# Designing a minibinder against a bacterial EndoU nuclease domain

This site on a bacterial EndoU nuclease domain-containing protein posed a mixed chemical problem. Its strands and loops displayed lysines, small polar groups and tyrosine rings, so a binder had to complement charge and cover nonpolar surface while replacing the hydrogen bonds those polar groups would otherwise make with water.

Target sequence: MNNVEAKFENFEGHIINAEMKNGKVKGGHTTLGNVKVKQVTKRYPSGVYEAEIEIQDPKNPNNFIPKSNNSGKSTMFPEHWTADRIKVEVDIAFKNKTMTGTYMWQGKTPSGVQIEGYIDKNGNITSVYPIR

Starting minibinder, 94 residues: EEEEEEGENPEENEKLLETAIKMIEIFIEVFKDDEPDEPLDLDDFTPKEFEEFKKLFKVFLKLYKKYANWILRKVFFSKKFIRFLKVFYEHLNQ

Here is the predicted structure of the unmutated complex.
């Protein structure tokens, strides 16, 4: 396990798990947490894929809440990536990032995954997700 | 990038900068998990976030008319944010 230098704000809430905000599913870019893939709709050579997703209702575990935005779809980190791998790949992309706006950045991981991310005013990564 | 001397008012410049940064912070809190090409839905705002953003946006538009060149040197407005401002502006003018 290589040392990860990037600091993450709420990694579990924004990268591993999807959240409910204002009645809508937000995030959901890996199946390592509460996200279930309903149907894969596209695959990229990098291993990134697009999928219709839903999250498991914590109060009713047999009930799933579908994502409503973006026609239900999210762009997903490659299926076999562990949480540690996501952190290492993102850390390297972040070291070589291009800023695309105030608090917004893009980078490319060692595996060739293109990502977009955000930082807060302290430079902590607050969100990342694959683009392709 | 062209520089214009019009609009050299430190108090209004600072207000414009603070307003722009706060607008960006609210935008990010609402849309940071949305992919670049994802449609930006105003229903993602809570009523409180919507009203706060609207107040800031009105101040921003007023000051931006006077100090556009100055603020564009200070703040890097992303394509996603600019796309959202167009959506928000159209909504307010319906």
């Amino acid at each position: 396990m290589n040392n990860v230098e990037a600091k993450f704000e709420n990694f579990e809430g924004h990268i591993i798990n999807a959240e409910m905000k204002n009645g809508k599913v937000k995030g959901g870019h890996t199946t390592l947490g509460n996200v279930k893939v309903k149907q894969v709709t596209k695959r990229y050579p990098s291993g990134v894929y697009e999928a219709e997703i839903e999250i498991q209702d914590p109060k009713n575990p047999n009930n799933f809440i579908p994502k409503s935005n973006n026609s239900g779809k999210s762009t997903m980190f490659p299926e076999h990536w562990t949480a540690d791998r996501i952190k290492v790949e993102v850390d390297i992309a972040f070291k070589n990032k291009t800023m695309t706006g105030t608090y917004m950045w893009q980078g490319k991981t060692p595996s060739g995954v293109q990502i977009e991310g955000y930082i807060d005013k302290n430079g902590n990564i607050t969100s990342v997700y694959p683009i392709r | 990038e062209e520089e214009e001397e019009e609009g050299e008012n430190p108090e209004e410049n600072e207000k414009l900068l603070e307003t722009a940064i706060k607008m960006i912070e609210i935008f990010i809190e609402v849309f940071k998990d949305d992919e670049p090409d994802e449609p930006l839905d105003l229903d993602d705002f809570t009523p409180k976030e919507f009203e706060e953003f609207k107040k800031l946006f009105k101040v921003f538009l007023k000051l931006y008319k006077k100090y556009a060149n100055w603020i564009l040197r200070k703040v890097f407005f992303s394509k996603k944010f600019i796309r959202f401002l167009k959506v928000f502006y159209e909504h307010l003018n319906q």

Every structure here was predicted, and every binding outcome was inferred from those models rather than measured.

## Step 1: Glu35→Asp/Phe76→Leu

Glu35→Asp/Phe76→Leu left predicted binding about the same. The shorter acid at binder loop position 35 kept its contacts with target Asn70, Ser74 and Thr75 but no longer reached His29 or Tyr129. In another loop, Leu76 rested against target Thr100 and Gly101 and held the backbone hydrogen bonds to Thr102, just as phenylalanine had. The starting design stayed in place.

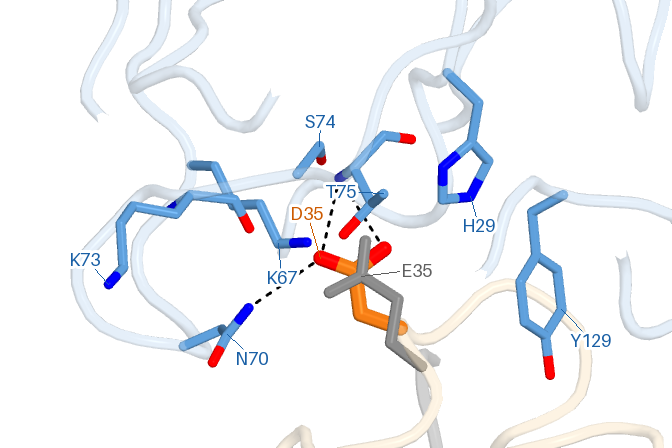
Glu35→Asp near target His29, Asn70, Thr75 and Tyr129, with the old side chain gray, the new one orange and target residues blue. In every panel, a dashed line is a polar contact in that particular model; the text goes by what most predictions agree on, which may be fewer bonds.

## Step 2: Ile24→Gly/Asp34→Tyr

The Ile24→Gly/Asp34→Tyr variant was predicted to bind worse and was dropped. Glycine removed a contact between the binder's first helix and target Thr102, and it generally destabilizes helices. In the loop, Tyr34 still touched and hydrogen bonded to target Lys26, but the aspartate's salt bridge was gone. Either loss could have been responsible.

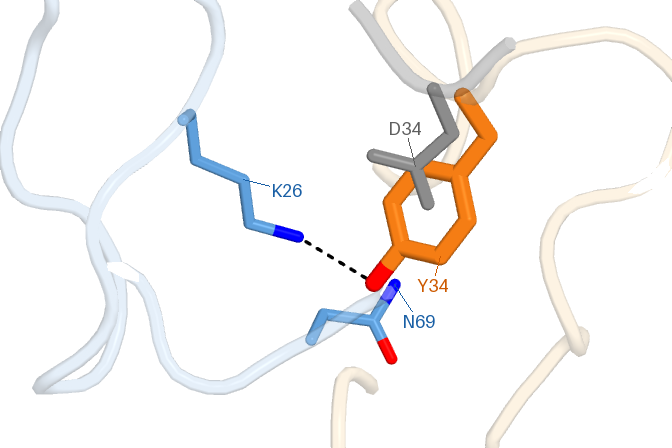
Asp34→Tyr beside target Lys26 and Asn69.

## Step 3: Ile21→Met/Asp44→Asn

Ile21→Met/Asp44→Asn was predicted to impair binding. Met21, in the first helix, settled against target Thr102 and Tyr103, which isoleucine had only grazed. Binder loop residue Asp44 had formed salt bridges with target Lys24 and Lys26 and a hydrogen bond to Asn69, whereas the neutral amide only hydrogen bonded to Lys26. The cost could not be assigned to the lost charge alone, and neither edit was kept.

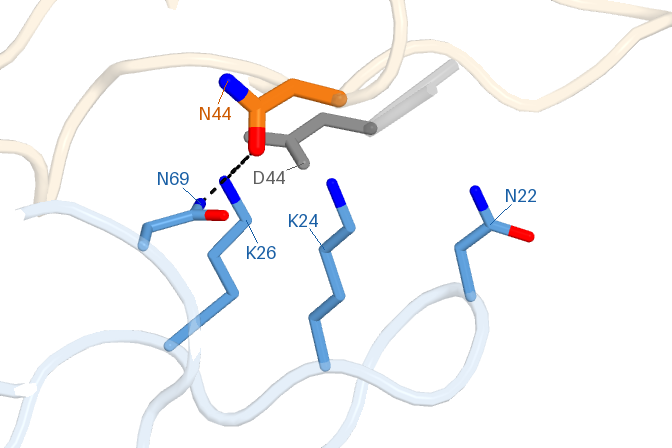
Asp44→Asn with target Asn22, Lys24, Lys26 and Asn69.

## Step 4: Glu38→Asp/Phe45→Asn

With Glu38→Asp/Phe45→Asn, the design was predicted to bind far worse and was discarded. It could not be placed reliably on the target, so its new contacts were unknown. Previously, binder Glu38 had paired with target Lys67 and leaned on Asn70, while the Phe45 backbone had bonded to target Asn22. A shorter acid may have fallen short of the lysine, or losing the ring may have unsettled the binder loop.

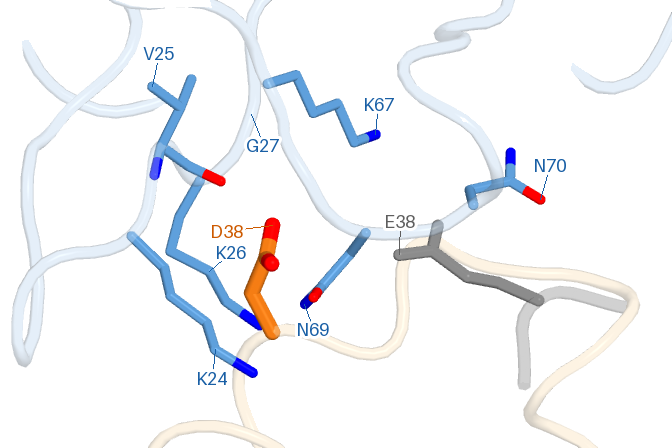
Glu38→Asp laid onto the earlier design's pose, near target Lys26, Lys67, Asn69 and Asn70.

## Step 5: Ile24→Arg/Asp33→Pro

Ile24→Arg/Asp33→Pro was predicted to impair binding severely, leaving no trustworthy bound arrangement. Binder Ile24 had contacted target Thr102, and Asp33 had lain against target Lys26 and Gly27 while hydrogen bonding to Ser127. Arginine put a long, charged group at a nonpolar helix position, and proline restricted the loop backbone. Either might have disrupted docking, and both were left behind.

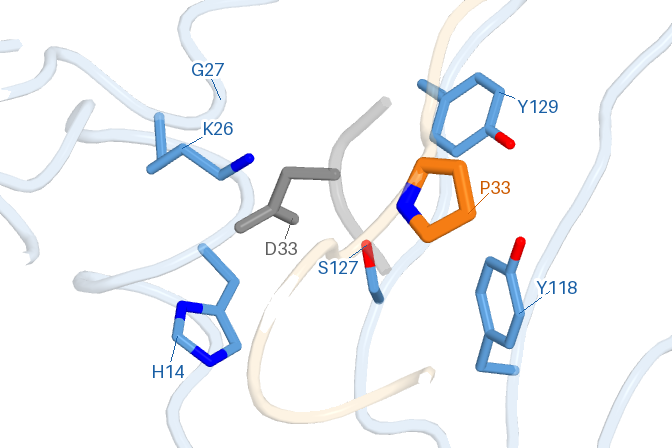
Asp33→Pro superimposed on the earlier design's pose, with target Lys26, Gly27 and Ser127.

## Step 6: Ile28→Phe/Phe76→Ile

The pair Ile28→Phe/Phe76→Ile gave a design predicted to bind worse. In the first helix, Phe28 kept contact with target Tyr118 but exchanged Tyr103 for Thr126. Binder Ile76 lost target Thr100 and part of the hydrogen bonding to Thr102. New contacts from binder Ile24 and Glu25 to target Tyr103 apparently did not compensate, and the start remained the best design so far.

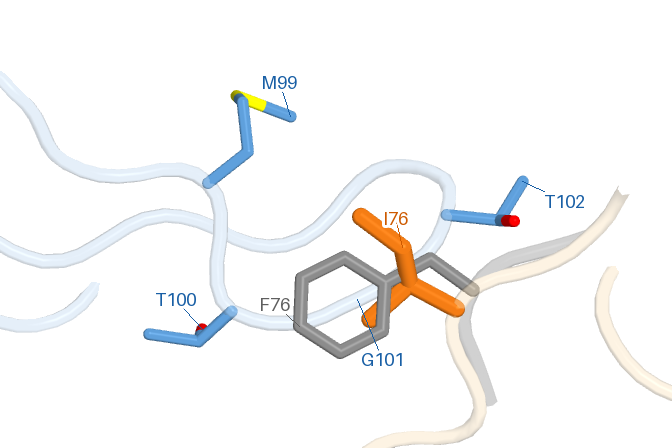
Phe76→Ile alongside target Met99, Thr100, Gly101 and Thr102.

## Step 7: Glu35→Asp/Val75→His

Glu35→Asp/Val75→His was predicted to improve binding, and both edits were carried forward. Binder Asp35 gave up target Tyr129 but gained a salt bridge to Lys67 and a hydrogen bond to His29, while retaining Asn70, Ser74 and Thr75. Binder loop position 75 stayed peripheral, brushing target Gly101 instead of Thr102.

The richer polar network may have helped. However, the same aspartate had brought no gain alongside Leu76 in step 1, so the credit belonged to the pair.

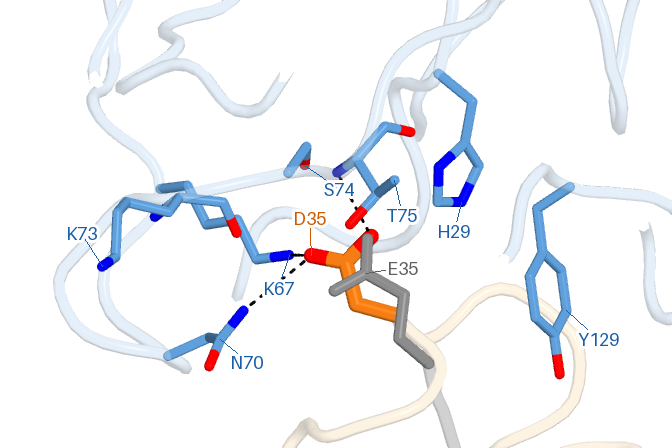
Glu35→Asp among target His29, Lys67, Asn70, Ser74 and Thr75.

## Step 8: Ile28→Trp

Ile28→Trp alone was predicted to bind far worse than the best design so far and was rejected. Isoleucine had nestled against target Tyr103 and Tyr118. Tryptophan kept Tyr118, reached Asp120 and hydrogen bonded to Thr126, but left Tyr103. Backbone hydrogen bonds from binder Glu29 to target Lys21 and from binder Phe76 to target Thr102 also disappeared. Phenylalanine had likewise left Tyr103, which suggested that a large ring fitted this spot poorly and shifted the surrounding interface.

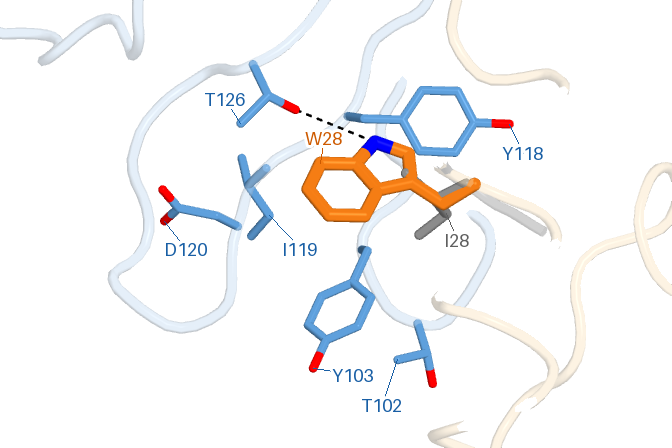
Ile28→Trp with target Tyr103, Tyr118, Asp120 and Thr126.

## Step 9: Phe76→Asn

After Phe76→Asn, predicted binding was essentially unchanged. The backbone hydrogen bonds from binder position 76 to target Thr102 gave way to a loose approach to target residues 99 to 102. Neighboring binder His75 picked up a hydrogen bond to Thr102, which may have offset the loss. The ring seemed dispensable here, although Phe76 was retained.

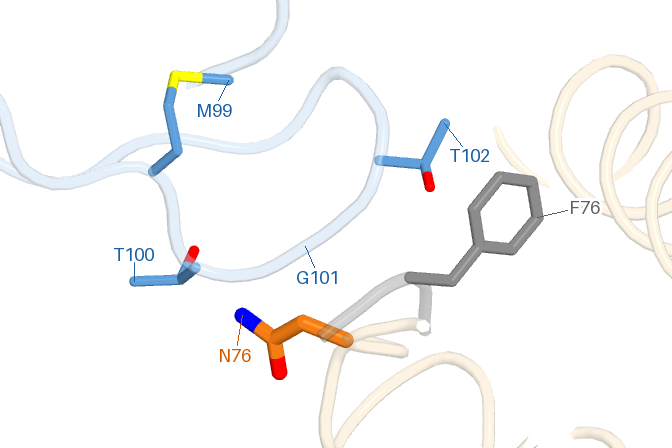
Phe76→Asn next to target Met99, Thr100, Gly101 and Thr102.

## Step 10: Arg73→Lys

Arg73→Lys made no appreciable difference to predicted binding and was not adopted. Neither side chain at this binder loop position engaged the target consistently, and the swap preserved the positive charge, which fitted the neutral result.

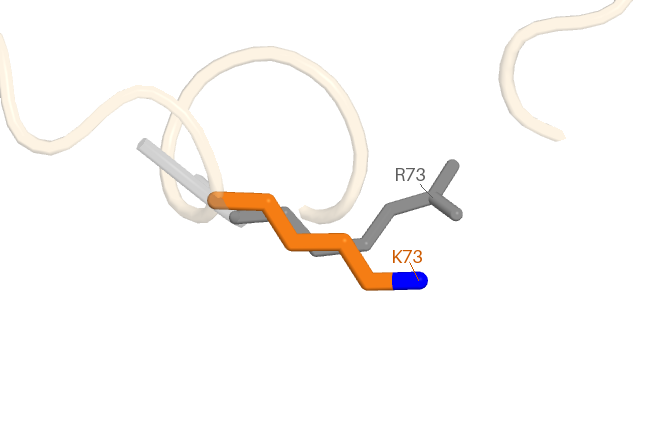
Arg73→Lys, with no target residue close enough to be drawn.

## Step 11: Glu6→Asp/Leu40→Phe

The design carrying Glu6→Asp/Leu40→Phe was predicted to bind better and became the best design so far. Neither binder loop position made a lasting target contact before or after, so the contacts did not explain the gain. Phe40 might have steadied the acidic loop around it, but that was conjecture, and its effect was never separated from that of Asp6.

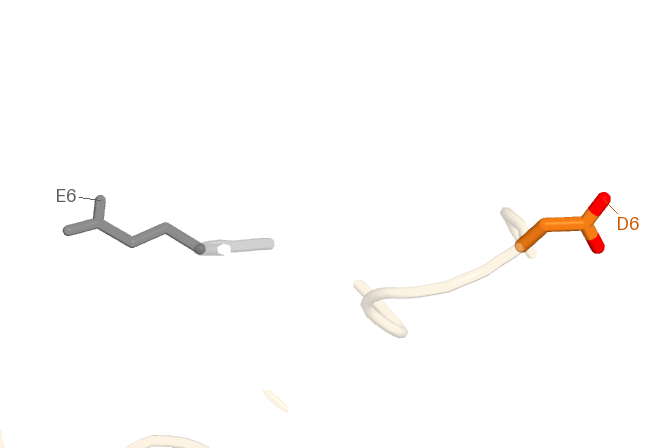
Glu6→Asp with the old binder laid onto the new pose and no target residue near enough to draw.

## Step 12: Asp35→Thr

Asp35→Thr was predicted to bind about equally well. Threonine still sat against target Ser74 and Thr75, but lost the aspartate's hydrogen bonds to them and its salt bridge to Lys67. Elsewhere, hydrogen bonds appeared from the binder's Asp34 backbone to target Tyr129 and from binder Lys80 to target Tyr118. Charge at position 35 therefore looked optional, perhaps because other contacts adjusted. Asp35 stayed.

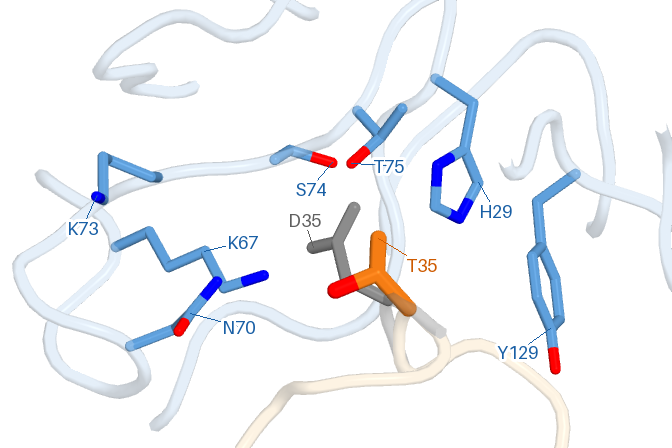
Asp35→Thr near target Lys67, Asn70, Ser74 and Thr75.

## Step 13: Pro36→Ala

Pro36→Ala was predicted to improve binding and was kept. Proline in this binder loop had touched target Tyr129 and Ile131, whereas alanine touched only Ile131. Meanwhile, binder Glu29 gained a salt bridge to target Lys21, and binder Lys32 regained contact with target His14. Removing the proline ring frees the backbone, which plausibly let the neighboring segment seat better despite the smaller local contact.

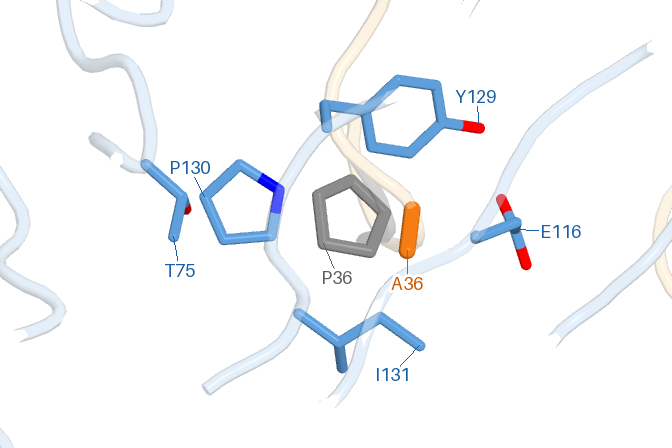
Pro36→Ala beside target Tyr129, Pro130 and Ile131.

## Step 14: Phe27→His/Asp35→Glu

Together, Phe27→His/Asp35→Glu were predicted to impair binding, so neither was retained. Phe27, in the first helix, had covered target Met104, while the more polar histidine merely skimmed Tyr118. Binder Glu35 reached target His29 and Tyr129 again but lost the hydrogen bond to Asn70. The salt bridge from binder Lys80 to target Glu116 also broke. Uncovering the methionine was a plausible cost, though the longer acid could have contributed.

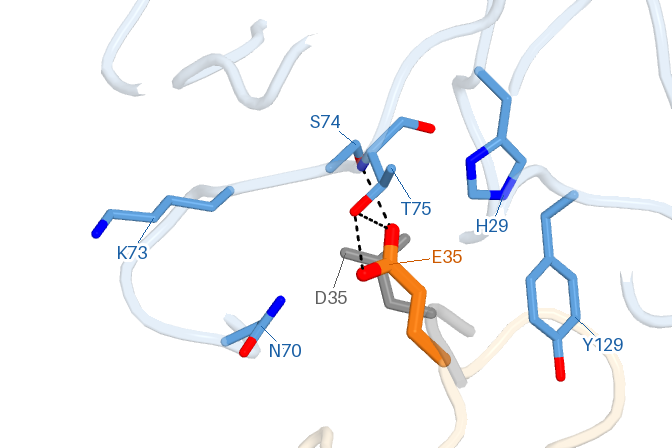
Asp35→Glu with target His29, Asn70, Thr75 and Tyr129.

## Step 15: Phe81→Pro

The Phe81→Pro variant was predicted to bind far worse and was set aside. Phe81, in the binder's third helix, had made only glancing contact with target Met104, and proline made no stable contact. Adjacent Lys80 lost its salt bridge to target Glu116, and binder Lys32 left target His14. Because proline cannot donate a helical backbone hydrogen bond, the likely cause was a distorted helix, possibly compounded by lost internal packing.

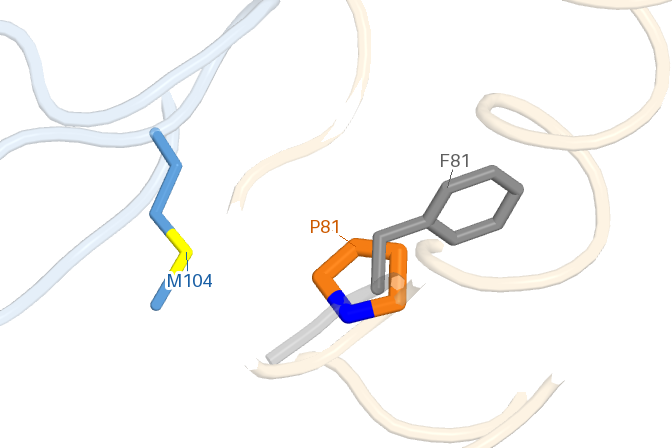
Phe81→Pro near target Met104.

## Step 16: Asp33→Asn/Asp44→Ala

With Asp33→Asn/Asp44→Ala, predicted binding held roughly level. Binder Asp33 had sat near the like-charged target Glu19. Asparagine hydrogen bonded to that glutamate and to the target's His14 backbone, though it lost the bond to Ser127. Binder Ala44 gave up the salt bridges to target Lys24 and Lys26 and the hydrogen bond to Asn69. Relieved repulsion may have balanced lost attraction, or neither mattered much. The pair was not carried forward.

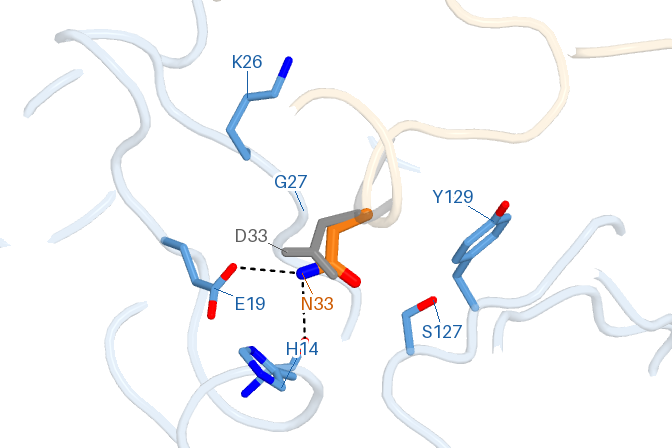
Asp33→Asn among target His14, Glu19, Lys26 and Ser127.

## The final design and what the target wants

The overall best design came from step 13 and carried Glu6→Asp/Glu35→Asp/Pro36→Ala/Leu40→Phe/Val75→His. It was predicted to bind far better than the start, with a confidently modelled interface.

Final sequence: EEEEEDGENPEENEKLLETAIKMIEIFIEVFKDDDADEPFDLDDFTPKEFEEFKKLFKVFLKLYKKYANWILRKHFFSKKFIRFLKVFYEHLNQ

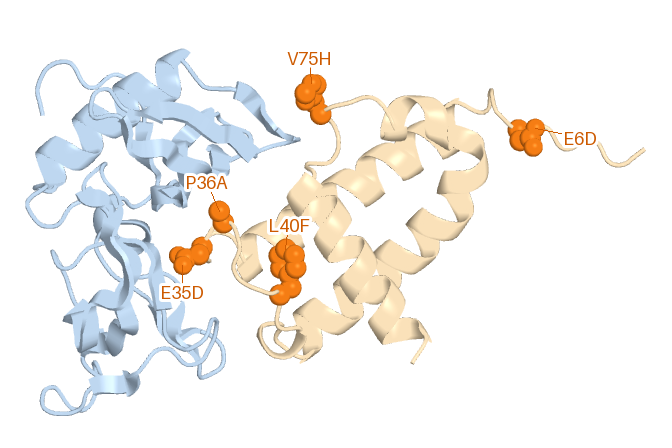
The final complex, with the target pale blue, the binder pale orange and side chains that differ from the start as orange spheres.

The predictions favored a nonpolar helix face combined with an acidic loop. On the helix, binder Ile24, Phe27 and Ile28 covered target Thr102, Tyr103, Met104 and Tyr118, with the clearest preference being isoleucine over a bulky aromatic at position 28. Binder Glu29, Asp34, Glu38, Asp41, Asp44 and Glu49 met target Lys21, Lys24, Lys26 and Lys67, although no single acid was shown to be essential. Binder Lys32 lay against target His14, Tyr118 and Ser127, and binder Lys80 supplied a positive partner for target Glu116.

Within the binder's loops, the models accepted a short polar residue, aspartate or threonine, at position 35 and preferred alanine to proline at 36. Position 76 worked mainly through its backbone and tolerated losing its ring. The predictions argued against proline at helix position 81 and, less directly because those edits came in pairs, against stripping nonpolar side chains from positions 24, 27 and 45, shortening Glu38 or placing proline at 33.